# Side-chain chemistry at a minibinder interface with a PIN domain

The site studied here, on a PIN domain-containing protein, poses a problem of mixed chemistry. Nonpolar side chains lie beside glycines and alanines that leave the backbone exposed, and charged residues border both. A binder must cover the nonpolar surface without stranding the polar groups it buries along the way.

Target sequence: MNIVLDTNVLVAGLLSPFGACGEIVRMVSSGELVLSFDARVLSEYNEVLRRQKFKFEEEKVAVLLEYIEYRGQTAASSPLINPLPDADDEPFLETAIASQTACLVTGNQNHFPAELCQGIKVFSPKKFLIFYKKQKRQKKYRMTKYSGR

The starting design is a three-helix minibinder of 64 residues: MKEELARELIELVEEKFDLLKEIFGEEEIFQEELDAFEEFKRNYDKYSEREIRFYLAYAKFLFR

Co-folded model of the target and the binder:
């Protein structure tokens, strides 16, 4: 499944393993979720994950970012029709729109008013996991008509 | 052994909650992350040693 992931969820999931952010990051790391991004989104990941306050080991950050880029999908984004309240959020939504199947997962769901999202599903981390698990149950039913799970 | 591993994991993750507060402030998502951690602290007895080792390895991955 393809998603666009807000940087705040990525960082939070790397800091703490127990919540929804951590579960989502592990799903990205395993290849269960595939990230969609453009150059701005990748550049933000690279800059934020290297901030000294987080104390992440630089070589391990580089490995993670290389994996995200290798497994992920580049989107050719276009400007939004109507701006978001915070311009810094726009690259994530623009990327989700340019992607054919992505939804957006963010810690700041209230920054993305539904009327401005052009039909993109925007979830908090917890709401995304609920949505994903329901979709996976339906998909598993269709796929388990033969043995081998 | 399980109790020692859980204590190490709790100590490691506890140090990160000031940073999580910086990211999310007092928004609902910060409280959700905190609640998940507090639930682990109260209930780690219900986890297997293997599960605790998995979380410990995850928590250590980026910080060594």
């Amino acid at each position: 499944m393809n998603i666009v992931l807000d940087t705040n969820v990525l960082v939070a999931g790397l800091l703490s393993p127990f919540g929804a952010c951590g579960e989502i990051v592990r799903m990205v790391s395993s290849g269960e979720l595939v990230l969609s991004f453009d150059a701005r989104v990748l550049s933000e990941y690279n800059e934020v994950l290297r901030r000294q306050k987080f104390k992440f080991e630089e070589e391990k950050v580089a490995v993670l970012l290389e994996y995200i880029e290798y497994r992920g999908q580049t989107a050719a984004s276009s400007p939004l029709i109507n701006p978001l309240p915070d311009a810094d959020d726009e690259p994530f939504l623009e990327t989700a729109i340019a992607s054919q199947t992505a939804c957006l997962v963010t810690g700041n769901q209230n920054h993305f008013p539904a009327e401005l999202c052009q039909g993109i599903k925007v979830f908090s981390p917890k709401k995304f996991l609920i949505f994903y698990k329901k979709q996976k149950r339906q998909k598993k039913y269709r796929m388990t008509k033969y043995s081998g799970r | 052994m399980k109790e020692e591993l859980a204590r190490e994991l709790i100590e490691l993750v506890e140090e990160k909650f000031d940073l999580l507060k910086e990211i999310f402030g007092e928004e609902e998502i910060f409280q959700e992350e905190l609640d998940a951690f507090e639930e682990f602290k109260r209930n780690y007895d219900k986890y297997s040693e293997r599960e605790i080792r998995f979380y410990l390895a995850y928590a250590k991955f980026l910080f060594r």

All structures and binding outcomes here are computational estimates, and none has been measured. Each variant is made from the best design so far, called the current lead, and compared with it.

## 1. Position 19

The first variant has methionine in place of the binder's Leu19. According to the prediction, it binds the target about as well as the starting design, which remains the lead. Both side chains reach from the first helix to the target's Leu15 and Phe54, although methionine loses touch with Lys53. Either nonpolar shape appears adequate for this patch.

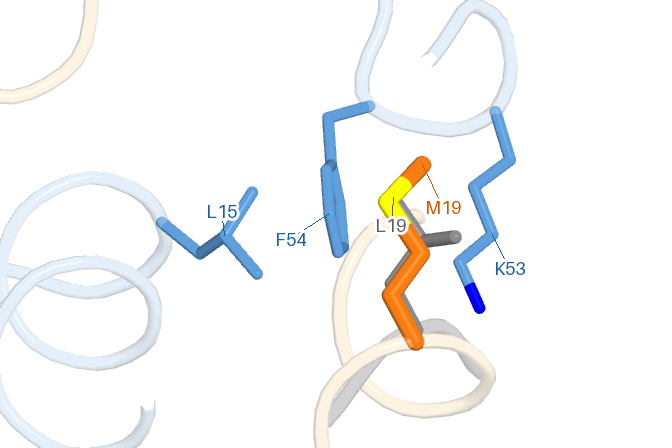
Methionine in place of binder Leu19 near target Leu15, Lys53 and Phe54, with the old side chain gray, the new one orange and target residues blue. Dashes in these pictures mark polar contacts in a single prediction; the text counts only contacts that most of the models share.

## 2. Positions 9 and 29

This variant carries phenylalanine in place of Leu9 and histidine in place of Ile29. Its predicted binding is severely impaired, and it is discarded. In the current lead, Leu9 rests against the target's Phe18, while Ile29, in the second helix, meets the target's Gly107 and Pro125. The variant cannot be placed reliably on the target, so its contacts are unknown. Rigid rings may fit poorly where aliphatic chains sat, but either swap could be responsible.

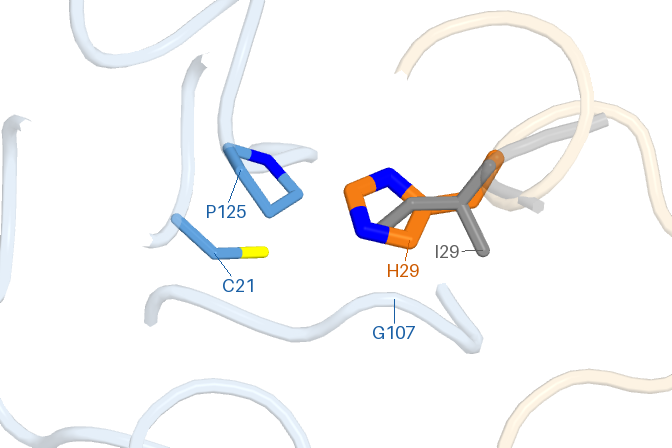
Histidine in place of binder Ile29, with target Cys21, Gly107 and Pro125.

## 3. Positions 13 and 63

With glutamine in place of both Val13 and Phe63, the target is expected to be bound better, and both swaps are carried forward. Valine only leans on the target's Ser16–Phe18 loop, whereas Gln13 stays against Ser16 and Phe18 and adds a hydrogen bond to the serine. In the binder's tail, Gln63 merely grazes the target's Lys55 and Phe56, which phenylalanine had covered. The new hydrogen bond is a plausible source of the gain, though the swaps are not tested separately.

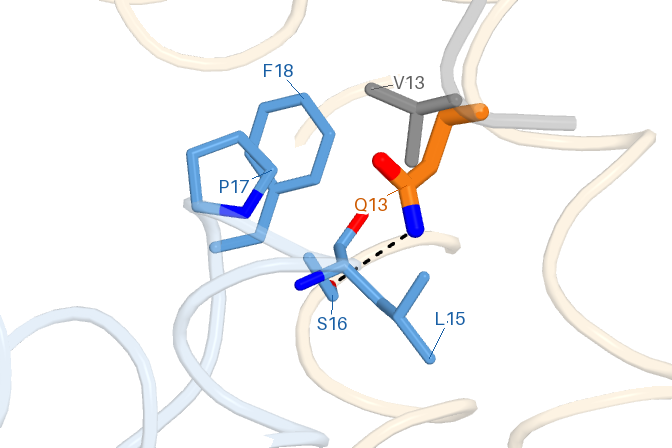
Glutamine in place of binder Val13, beside target Leu15, Ser16, Pro17 and Phe18.

## 4. Position 33

Following the introduction of glutamine in place of Glu33, the complex shows improved predicted binding, and this variant becomes the lead. Glutamate lies against the target's Gly19 and Cys21 and hydrogen-bonds to the backbone of Ala20 and Cys21. Glutamine instead contacts the target's Ala12 and bonds to its backbone. The gain comes even though the binder's Glu22 loses a salt bridge to target Lys53. Burying a carboxylate is costly, so a neutral group probably suits this uncharged stretch better.

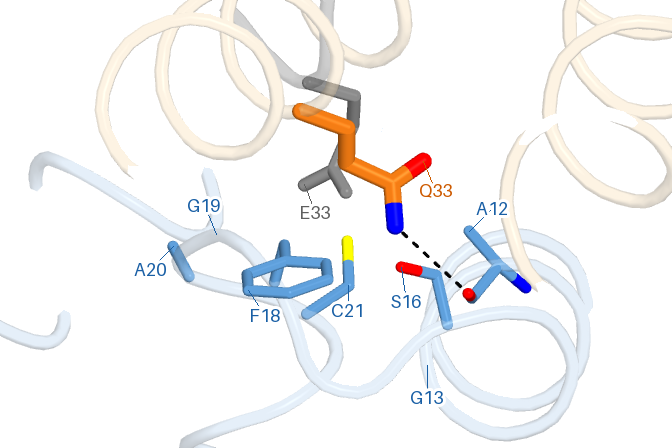
Glutamine in place of binder Glu33, with target Ala12, Gly19, Ala20 and Cys21.

## 5. Position 60

With tyrosine in place of the binder's Lys60, the target is predicted to be engaged about as well as before, and the swap is not kept. Either residue, in the third helix, only brushes the target's own Lys60, leaving the aromatic ring little to work with.

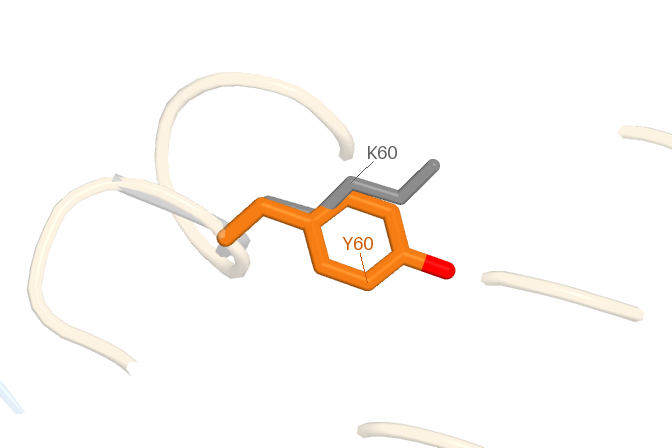
Tyrosine in place of binder Lys60, with no target residue near enough to be drawn.

## 6. Positions 23 and 54

Here glutamate stands in place of both Ile23 and Phe54 of the binder. According to the prediction, the variant binds much like the current lead, which is retained. Glu23 keeps isoleucine's contact with the target's Phe54 and adds a salt bridge to Lys53. Binder Glu54, however, forms no lasting contact, whereas the phenylalanine lay against target Arg26. The effects may cancel, or both may be small.

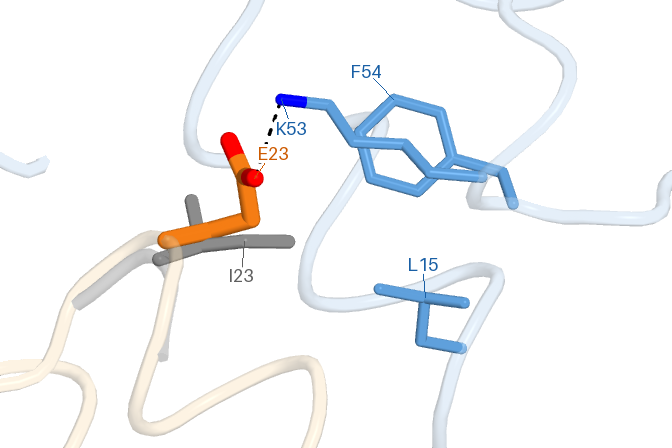
Glutamate in place of binder Ile23, near target Leu15, Lys53 and Phe54.

## 7. Positions 32, 55 and 58

This variant combines aspartate in place of Glu32, phenylalanine in place of Tyr55 and histidine in place of Tyr58. Binding is predicted to improve, and all three swaps enter the lead.

Asp32 preserves glutamate's hydrogen bond to the backbone of target Ala20 and adds a salt bridge to Lys126. Phe55 stays on the target's Pro17 and Phe18 and now also meets Arg26. His58 retains tyrosine's hydrogen bond to the backbone of target Gly13, gains another to Arg26, and extends its packing to Gly22 and Val25. The smaller polar ring seems well matched to this recess, but the credit cannot be divided among the swaps.

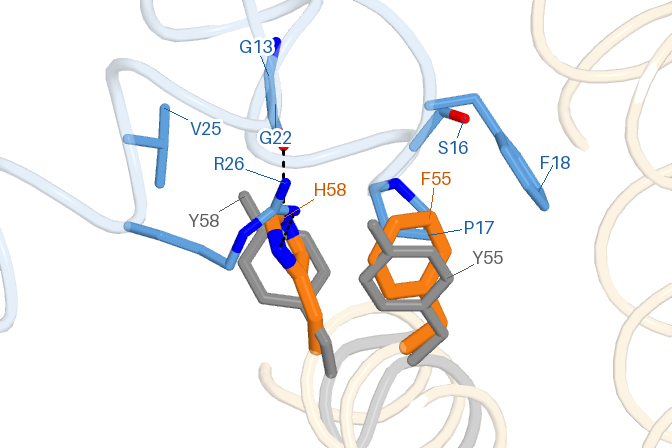
Histidine and phenylalanine in place of binder Tyr58 and Tyr55, with target Gly13, Pro17, Phe18, Gly22, Val25 and Arg26.

## 8. Position 64

With asparagine in place of the terminal Arg64, the target is expected to be bound equally well, so arginine stays. Arginine runs along the target's Lys55, Phe56 and Glu57 and hydrogen-bonds to the Phe56 backbone, while asparagine reaches only Glu57. The lost contacts apparently matter little, perhaps because a chain end is mobile.

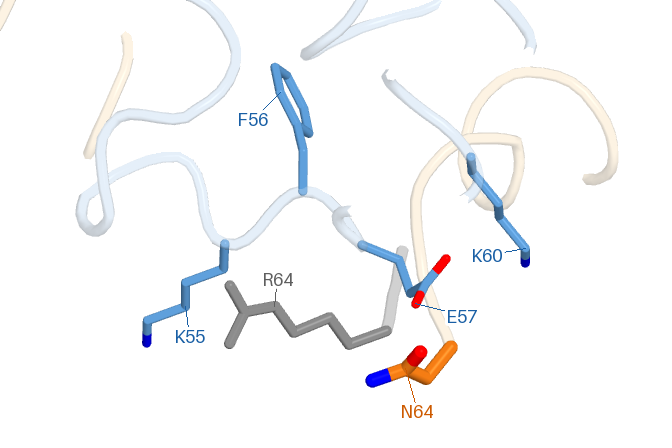
Asparagine in place of binder Arg64, near target Lys55, Phe56, Glu57 and Lys60.

## 9. Position 3

Following a swap to lysine in place of Glu3, the complex shows essentially unchanged predicted binding, and the current lead stands. Neither residue, near the start of the first helix, holds a contact with the target, which probably explains why the charge reversal goes unnoticed.

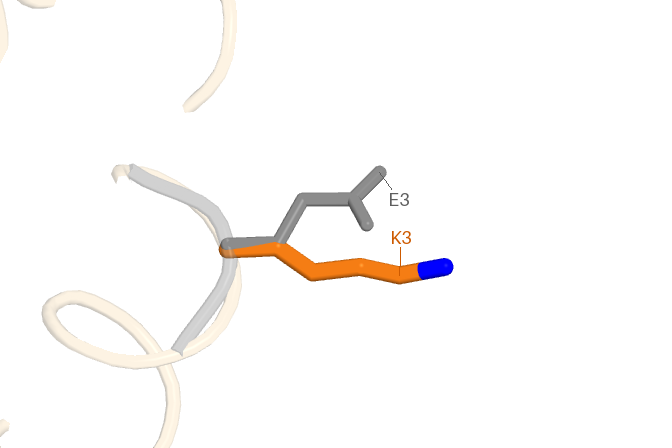
Lysine in place of binder Glu3, with no target residue within drawing range.

## 10. Positions 19, 32 and 55

With methionine in place of Leu19, tryptophan in place of Asp32 and tyrosine in place of Phe55, the target is predicted to be engaged worse, and the variant is set aside. Tryptophan lies on the target's Ser124 and Pro125 but forfeits both the Lys126 salt bridge and the hydrogen bond to Ala20. The binder's neighbouring Gln33 also loses its hold on target Ala12. Tyr55 touches the same residues as phenylalanine, and Met19, tolerated earlier, still covers target Leu15 and Phe54. Tryptophan is therefore the likeliest cause, although it is not isolated.

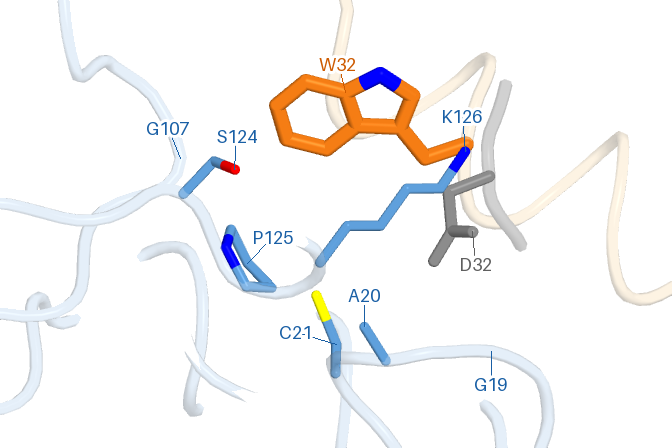
Tryptophan in place of binder Asp32, with target Ala20, Ser124, Pro125 and Lys126.

## 11. Positions 20, 33 and 54

This variant has isoleucine in place of Leu20, serine in place of Gln33 and glutamate in place of the binder's Phe54. According to the prediction, it binds worse than the current lead, and it is dropped. Ile20 keeps leucine's contact with target Leu15 but not with Ala12. Ser33 also lets go of Ala12, retaining only a hydrogen bond to the backbone of target Phe18. Glu54 still lies against target Arg26. Withdrawing from Ala12 at both positions may loosen the fit, but no single swap can be blamed.

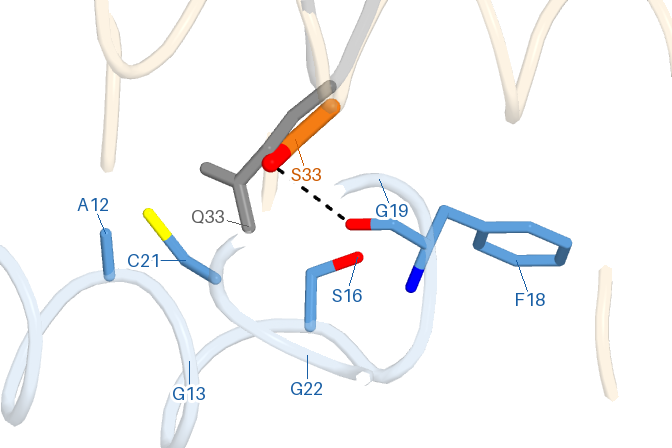
Serine in place of binder Gln33, with target Ala12, Gly13, Ser16 and Phe18.

## 12. Positions 19 and 23

Isoleucine in place of Leu19 is paired with glutamate in place of Ile23. Predicted binding is about the same, and neither swap is adopted. Ile19 covers the target's Leu15 and Phe54 as leucine does, again suggesting latitude among nonpolar shapes. Glu23 stays against target Phe54 and once more pairs with Lys53, to no evident benefit.

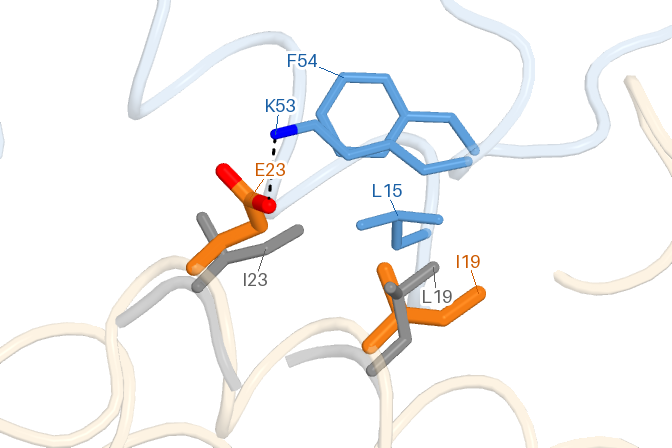
Isoleucine and glutamate in place of binder Leu19 and Ile23, near target Leu15, Lys53 and Phe54.

## 13. Position 23

With glutamate in place of Ile23 as the only swap, the target is expected to be bound as well as by the current lead, which is kept. The contact with target Phe54 persists and the Lys53 salt bridge forms again. An ion pair at the rim may barely repay the cost of stripping water from its charges.

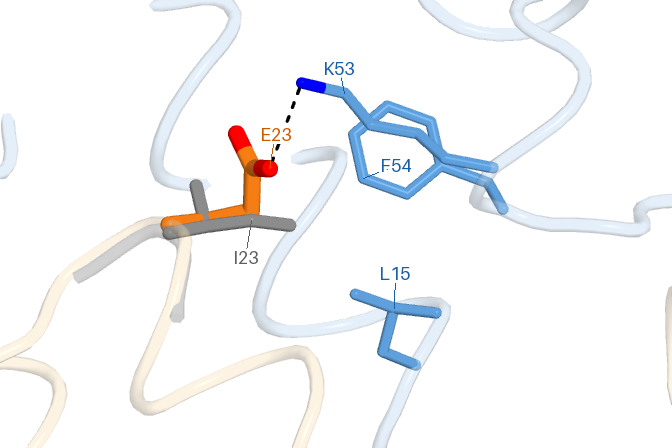
Glutamate alone in place of binder Ile23, beside target Leu15, Lys53 and Phe54.

## 14. Positions 36 and 61

Following swaps to histidine in place of Ala36 and methionine in place of Phe61, the complex shows no clear change in predicted binding, and the lead is unaltered. His36 keeps alanine's contact with target Phe18 and also reaches Gly19. Met61 trades phenylalanine's packing on target Leu14 for glancing contacts with Leu14, Val25, Ser29 and Lys60. Both positions seem permissive, unless a small gain masks a small loss.

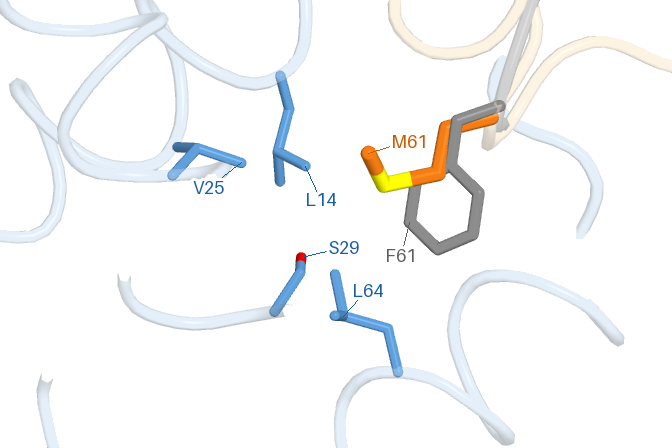
Methionine in place of binder Phe61, with target Leu14, Val25, Ser29 and Leu64.

## 15. Positions 20, 33 and 37

With isoleucine in place of Leu20, glutamate in place of Gln33 and glycine in place of Phe37, the target is predicted to be engaged far worse, and the variant is rejected. Ile20 leaves target Ala12 and scarcely reaches Leu15. Glu33 returns to the backbone of target Ala20 and Cys21, restoring the charge whose removal was favored earlier. Gly37 has no side chain to cover target Phe18 as phenylalanine did, and glycine tends to destabilize helices. The binder's Gln13 also loses a hydrogen bond to the backbone of target Leu15. All three swaps could contribute.

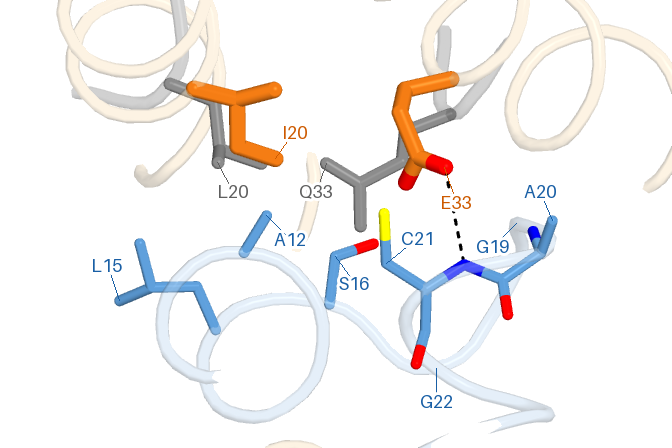
Glutamate and isoleucine in place of binder Gln33 and Leu20, with target Ala12, Leu15, Ala20 and Cys21.

## 16. Position 33

This variant has only serine in place of Gln33. According to the prediction, it binds no differently from the current lead, so glutamine remains. Serine keeps the hydrogen bond to the backbone of target Phe18 and gives up Ala12 at no apparent cost. Glutamine's advantage over glutamate thus probably reflects neutrality more than its bond to Ala12. Serine alone also cannot explain the decline in variant 11, which casts suspicion on isoleucine at position 20, present in variant 15 as well.

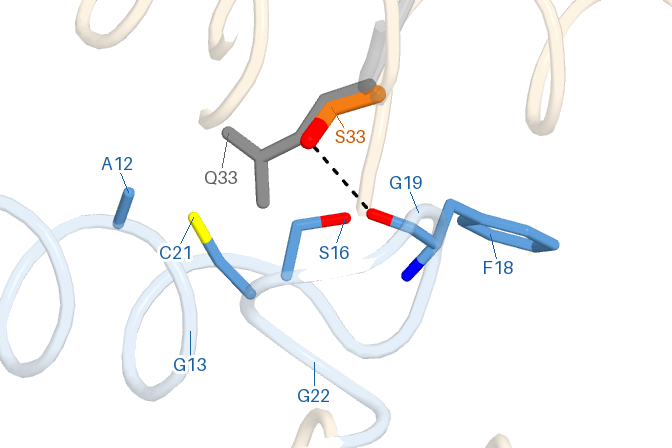
Serine alone in place of binder Gln33, near target Ala12, Gly13, Ser16 and Phe18.

## The final design and what the target asks of a binder

The best design overall is variant 7, which carries Gln13, Asp32, Gln33, Phe55, His58 and Gln63. It is predicted to bind far better than the starting design, with a confidently modelled interface.

Final sequence: MKEELARELIELQEEKFDLLKEIFGEEEIFQDQLDAFEEFKRNYDKYSEREIRFFLAHAKFLQR

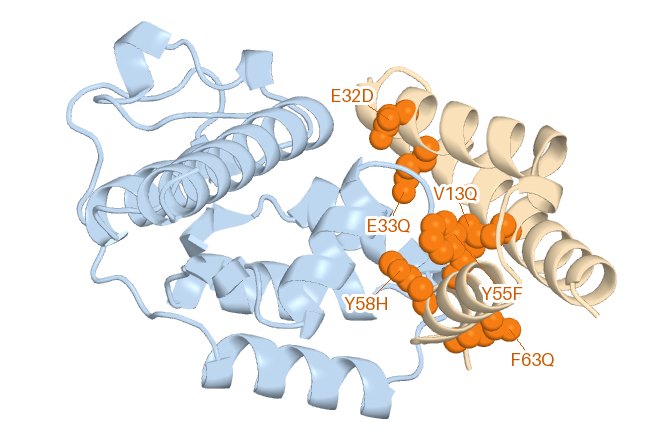
The final complex, with the target pale blue, the binder pale orange and side chains that differ from the start as orange spheres.

The predictions favor a nonpolar cradle for the target's Pro17 and Phe18, built from the binder's Leu9, Phe37, Phe40 and Phe55. Beside it, binder Leu20, Phe24 and Ile29 cover the target helix running from Asn8 to Leu15, and Leu62 anchors the tail against target Leu14 and Phe56.

Within this frame, the predictions favor polar groups with specific partners. These are glutamine at binder position 13 for target Ser16, a neutral hydrogen-bonding residue at 33 for the exposed backbone, aspartate at 32 for Ala20 and Lys126, and histidine at 58 for Gly13 and Arg26. Of these, only position 33 is tested alone. Binder position 19 accepts several nonpolar side chains, while the swaps tried at 3, 23, 60 and 64 make little predicted difference.

The clearest thing to avoid is a negative charge at binder position 33. Rings at 9 and 29, tryptophan at 32, isoleucine at 20 and glycine at 37 also warrant caution, although each appears only alongside other swaps in variants predicted to bind worse.